The target was an antibiotic biosynthesis monooxygenase from Micrococcales.

Target sequence: MTKVLYAEFTARPDTVDRVDELIRGLAEDVRREPGNEVFSVYREEADPLRFFVFEVYRDEQAFQDHITAAYGAVFNAELVTLIEEDASRLTWLTPVGDARLSQG

Starting minibinder sequence: SEELEKMLDAMAEILFEALGKEFEDDPDAKKKNEELKEKFKNLDIKLKEKTVNNLAKGLTLIAEKENGEEDSDYGKAFI

Folding the sequences together gives this model.
Amino acid sequence: MTKVLYAEFTARPDTVDRVDELIRGLAEDVRREPGNEVFSVYREEADPLRFFVFEVYRDEQAFQDHITAAYGAVFNAELVTLIEEDASRLTWLTPVGDARLSQG
Amino acid sequence: SEELEKMLDAMAEILFEALGKEFEDDPDAKKKNEELKEKFKNLDIKLKEKTVNNLAKGLTLIAEKENGEEDSDYGKAFI
Repeated sequence: MTKVLYAEFTARPDTVDRVDELIRGLAEDVRREPGNEVFSVYREEADPLRFFVFEVYRDEQAFQDHITAAYGAVFNAELVTLIEEDASRLTWLTPVGDARLSQG
Repeated sequence: SEELEKMLDAMAEILFEALGKEFEDDPDAKKKNEELKEKFKNLDIKLKEKTVNNLAKGLTLIAEKENGEEDSDYGKAFI
């Protein structure tokens, strides 16, 4: 079953540039994962300290392969020193119709 | 406290070394691991604790996969 999720976290004003740099690097690594279908990163227009990441993995095993990648462990260990939350927040999603189809 | 910080430093040394072994075939990830190890030295105690906790969670997930024991919920906070 396809795994669809939305991750969010909030950088501090003094860390936002580093967070931006880190998530760009992670996105490069994640997009090379055979089971990753989407890894799209956004910042909220009204509050650019807030980061949103939309992720899609082929199945549960693909997600397990993702969270056990060593580069992810290093990323998450640094990220928690830079954000307001104790950890990034994941929200699991169920597609409505063909919501995963790209429009552009 | 100074004693807690010494304990966190000792734990971090072990965890960074173990994670570094996971990067033997990935020079870029190995470099990122070493960079975080250097930054760790200057983190305040609260941030050191967060870093140690997350390194441990990441290594636990890796170890569970290698042993076929994917039981923990640690990945629920990993992007």

All structures and outcomes below were computed by structure prediction rather than measured, and real binding may differ.

## Round 1: position 50

Mutation of K to H at position 50 was predicted to be strongly deleterious, and the starting design was kept. K50, in binder helix 3, had rested against target V80 and formed a salt bridge with target D86. The variant could not be placed reliably on the target. A shorter, mostly uncharged histidine probably could not maintain the bridge.

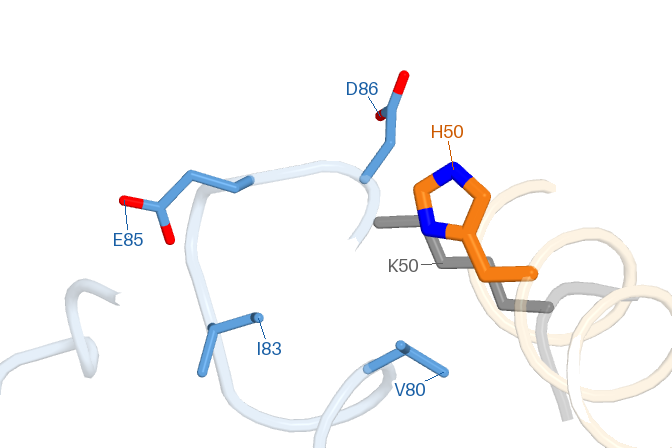
K (gray) to H (orange) at position 50, with target V80, I83, E85 and D86 in blue. Dashes in these pictures mark polar contacts in a single prediction; the text goes by what most predictions agree on, which may be fewer bonds.

## Round 2: position 65

Predicted binding was reduced by K to H at position 65, in helix 3. The lysine had made a salt bridge with target D65 and a hydrogen bond to target T68. Histidine still lay against T68 but hydrogen-bonded only to D65, apparently a poor substitute for the charge pair.

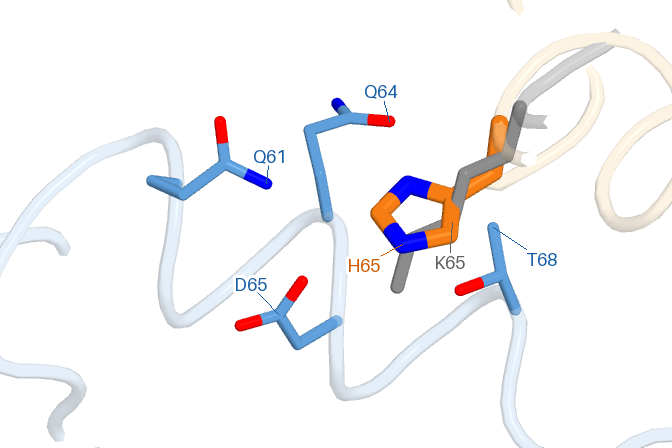
K to H at position 65, with target Q61, Q64, D65 and T68.

## Round 3: position 28

With D to K at position 28, the binder was predicted to bind better, and this became the best design so far. The aspartate, in helix 2, had made no consistent contact. Lysine formed salt bridges with target E28 and D29 and a hydrogen bond to the backbone of target G25. Complementing this acidic patch seemed to outweigh the nearby positive charge of target R32.

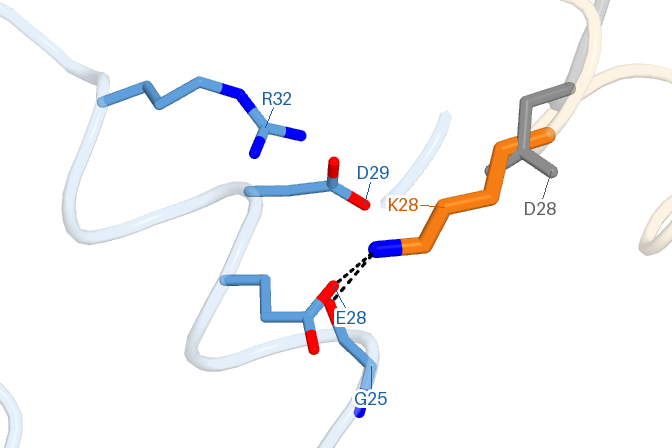
D to K at position 28, with target G25, E28, D29 and R32.

## Round 4: position 61

Changing L to I at position 61 lowered predicted affinity relative to the best design so far. Both isomers contacted target I67 from helix 3. Elsewhere, binder E22 and E70 lost contact with target A70 and Q64, respectively, although binder K50 gained interactions. Branching closer to the backbone may have shifted the fit of the helix.

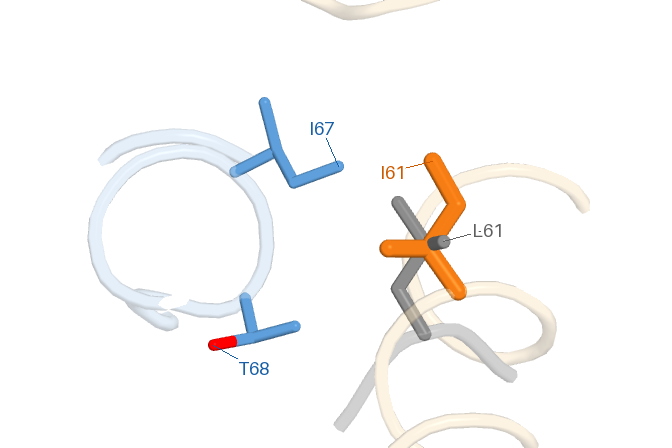
L to I at position 61, with target I67 and T68.

## Round 5: position 79

The mutation I to L at position 79 was predicted to be neutral and was not retained. The C-terminal isoleucine had nestled among target A7, F9, L26, F39, F75 and S88, with backbone hydrogen bonds to target H66 and N76. Leucine kept only the L26 contact. The contacts did not explain why this loss cost so little.

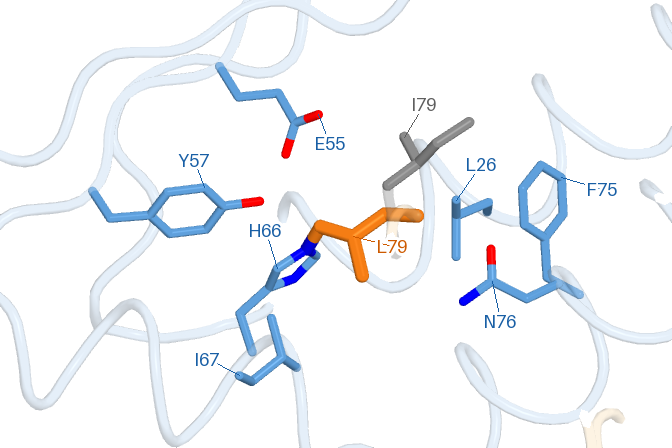
I to L at position 79, with target residues including L26, H66, F75 and N76.

## Round 6: position 65

A variant with K to Y at position 65 was predicted to bind worse. Tyrosine hydrogen-bonded to target Q61 and D65 and lay against target Q64 and T68, but the salt bridge was gone. Together with the histidine result, this suggested that a positive charge opposite D65 mattered more than added surface contact.

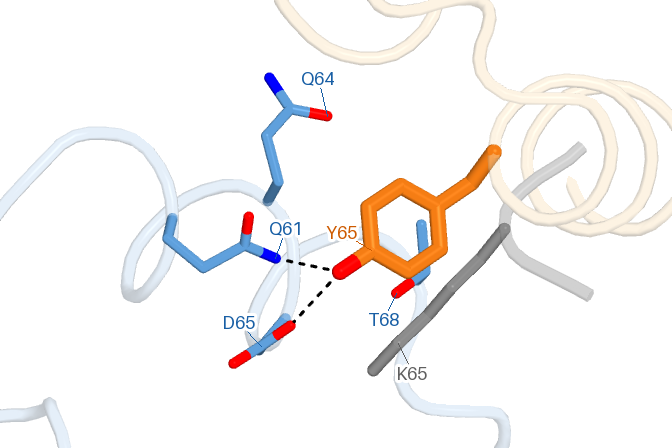
K to Y at position 65, with target Q61, Q64, D65 and T68.

## Round 7: position 75

In helix 4, G to L at position 75 was predicted to be deleterious. Glycine had only grazed target F63 and I67, whereas leucine packed against I67. The new hydrophobic contact offered no clear reason for the decline.

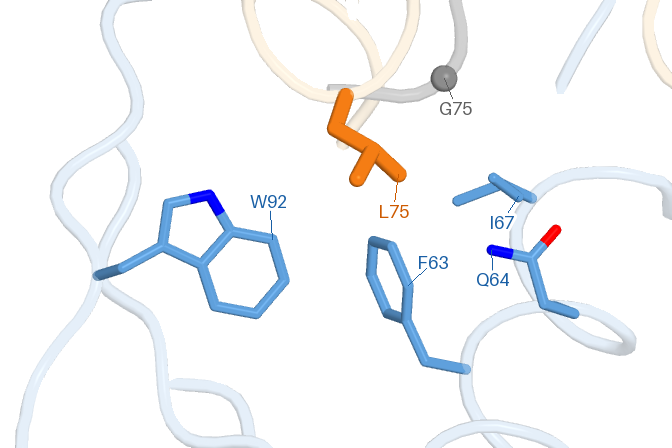
G to L at position 75, with target F63, Q64, I67 and W92.

## Round 8: position 55

Predicted affinity was lower after L to T at position 55. Leucine had reached from helix 3 to target A77, which threonine scarcely met. Binder K28 also lost its salt bridge to target E28, and binder N33 its contact with target V74. The smaller, more polar side chain probably covered this nonpolar surface less well.

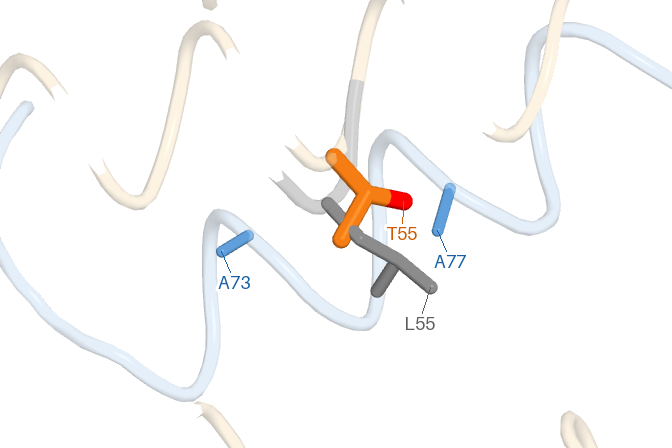
L to T at position 55, with target A73 and A77.

## Round 9: position 62

Mutating I to Y at position 62 sharply reduced predicted binding. Isoleucine, in helix 3, had fitted against target T68 and A70, while tyrosine only brushed T68. Binder L19 and E22 also lost contact with target A73 and A70, respectively, suggesting that the ring was too bulky for this closely fitted site.

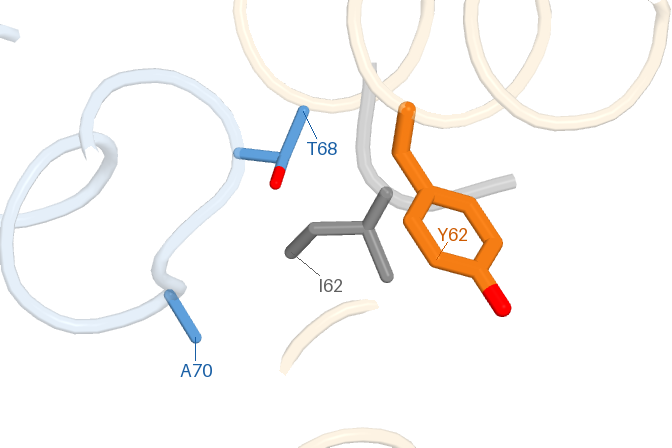
I to Y at position 62, with target T68 and A70.

## Round 10: position 32

The mutation K to V at position 32 was predicted to be beneficial and was carried forward with binder K28. In the best design so far, K32 in helix 2 had sat near the like-charged target R18. Valine instead contacted target L22 and V74. Replacing repulsion with hydrophobic packing probably outweighed the contacts lost by binder L47 and E70.

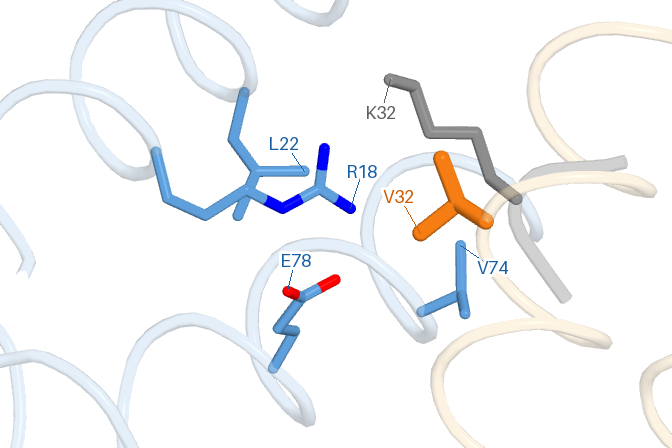
K to V at position 32, with target R18, L22, V74 and E78.

## Round 11: position 26

With D to V at position 26, the binder was predicted to bind far worse. This loop aspartate had lain near target D29, a seemingly unfavorable pairing, yet its replacement left no reliable model of the complex. The contacts did not account for this, though aspartate may have supported the turn into helix 2.

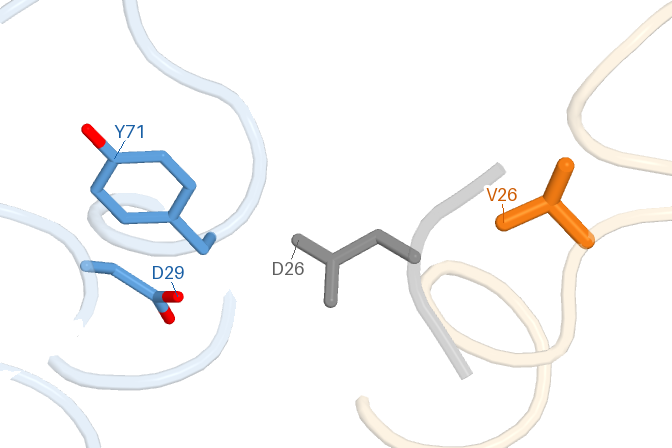
D to V at position 26, with the variant superposed on the earlier design's pose beside target D29 and Y71.

## Round 12: position 51

Predicted binding was reduced by T to L at position 51, in helix 3. Threonine had made only glancing contact with target A77, V80 and T81. Leucine engaged A77 and T81, but binder L19 and K28 lost packing against target A73 and G25, respectively. The extra bulk may have disturbed the fit elsewhere.

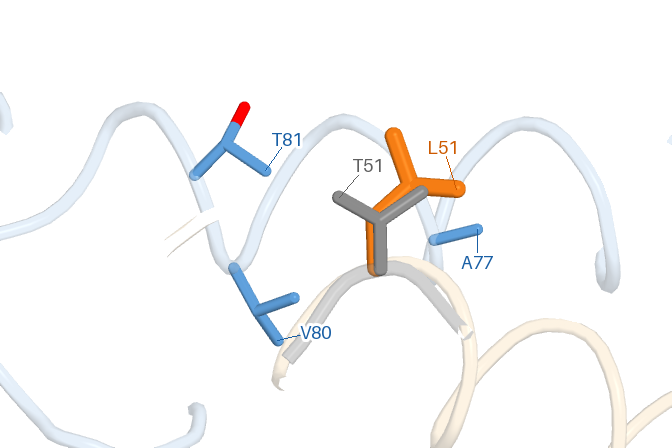
T to L at position 51, with target A77, V80 and T81.

## Round 13: position 28

The reversion K to D at position 28 gave much lower predicted affinity. The salt bridges to target E28 and D29 and the contacts with target G25 disappeared, and aspartate found no stable partner. As in round 3, the acidic patch appeared to favor a positive charge.

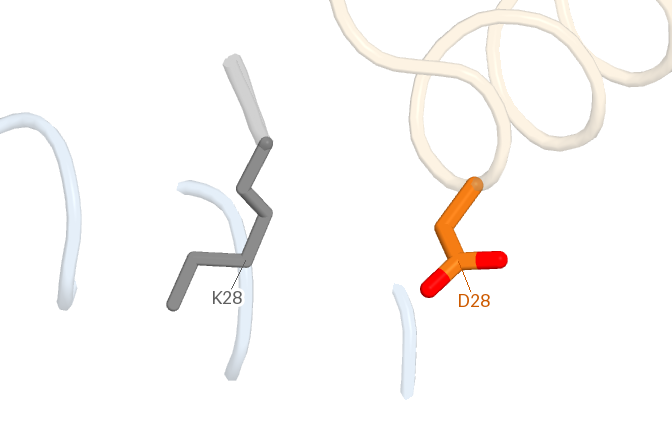
K to D at position 28, with the earlier binder superposed on the new pose and no target residue near enough to show.

## Round 14: position 75

Predicted binding was essentially unchanged by G to M at position 75, so glycine was kept. Methionine settled against target F63, which glycine had hardly reached. Its flexible, unbranched chain may have been easier to accommodate than leucine, but brought no advantage.

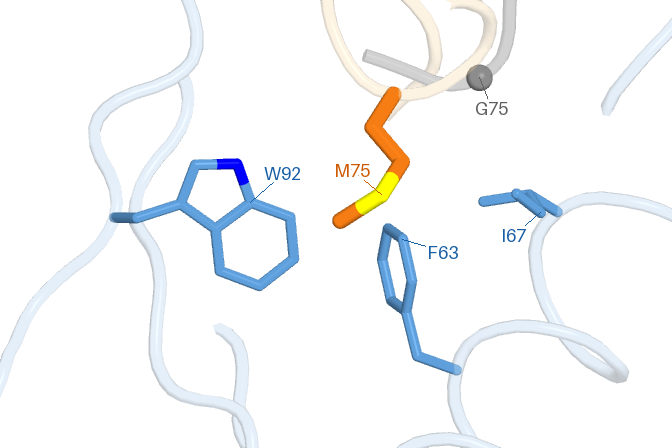
G to M at position 75, with target F63, I67 and W92.

## Round 15: position 71

Changing D to L at position 71 gave higher predicted affinity, and the mutation joined K28 and V32 in the best design so far. The loop aspartate had hydrogen-bonded to target Q64 but lain close to the acidic target E60. Leucine rested against target Q64, I67 and T68. Less repulsion and broader nonpolar contact plausibly offset the loss of that hydrogen bond and of one between binder A77 and target S88.

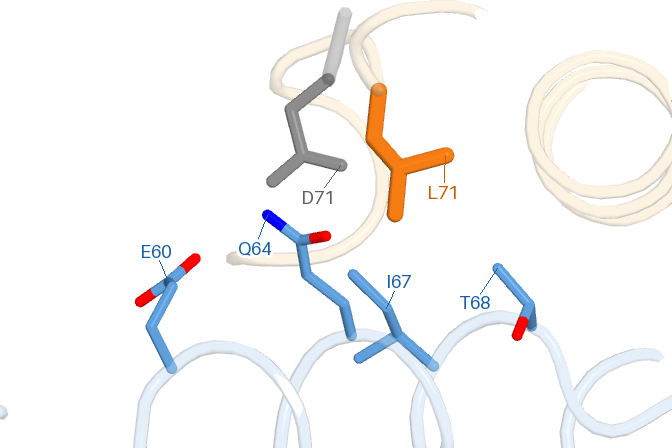
D to L at position 71, with target E60, Q64, I67 and T68.

## Round 16: position 77

In helix 4, A to S at position 77 was predicted to be neutral and was not adopted. Alanine had only skimmed target S88 and L90. With serine, the backbone hydrogen bond to S88 returned, so this bond seemed to contribute little.

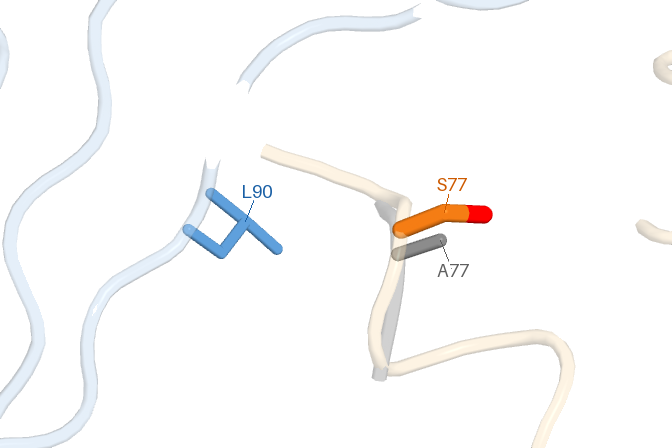
A to S at position 77, with target L90.

## Overall design and target preferences

The best design overall combined D to K at position 28, K to V at position 32 and D to L at position 71. It was predicted to bind far better than the start, with a confidently modelled interface.

Final sequence: SEELEKMLDAMAEILFEALGKEFEDDPKAKKVNEELKEKFKNLDIKLKEKTVNNLAKGLTLIAEKENGEELSDYGKAFI

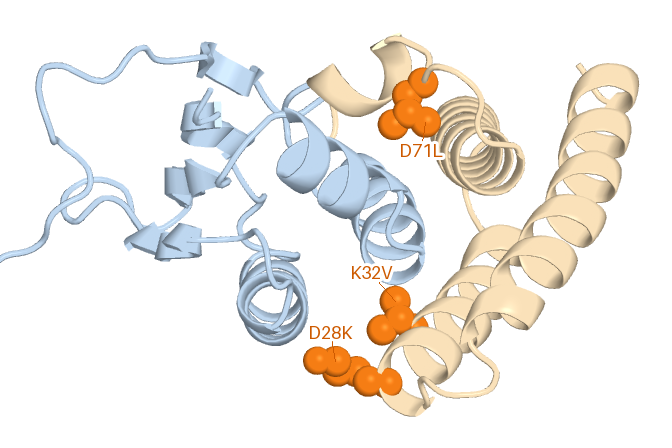
The final complex, with the target pale blue, the binder pale orange and the mutated binder side chains K28, V32 and L71 as orange spheres.

The modelled interface centered on the target's helical surface from Q64 to T81, covered by binder L19, F23, V32, L36, L55, I62 and L71. The predictions favored aliphatic side chains here: valine at binder position 32, leucine at 55 and 71, and isoleucine at 62. Around this core they favored lysine at binder positions 28, 50 and 65, facing target E28/D29, D86 and D65, respectively. They also favored keeping binder D26 and L61, for reasons the contacts left unclear.

The predictions disfavored removing those lysines, placing like charges near target R18 or E60, shortening binder L55 to threonine, and adding bulk at binder positions 51 or 62. Extra contacts at binder positions 75 and 77 brought no predicted gain. Overall, they favored side chains matched to the local charge and available space over those that simply touched more of the target.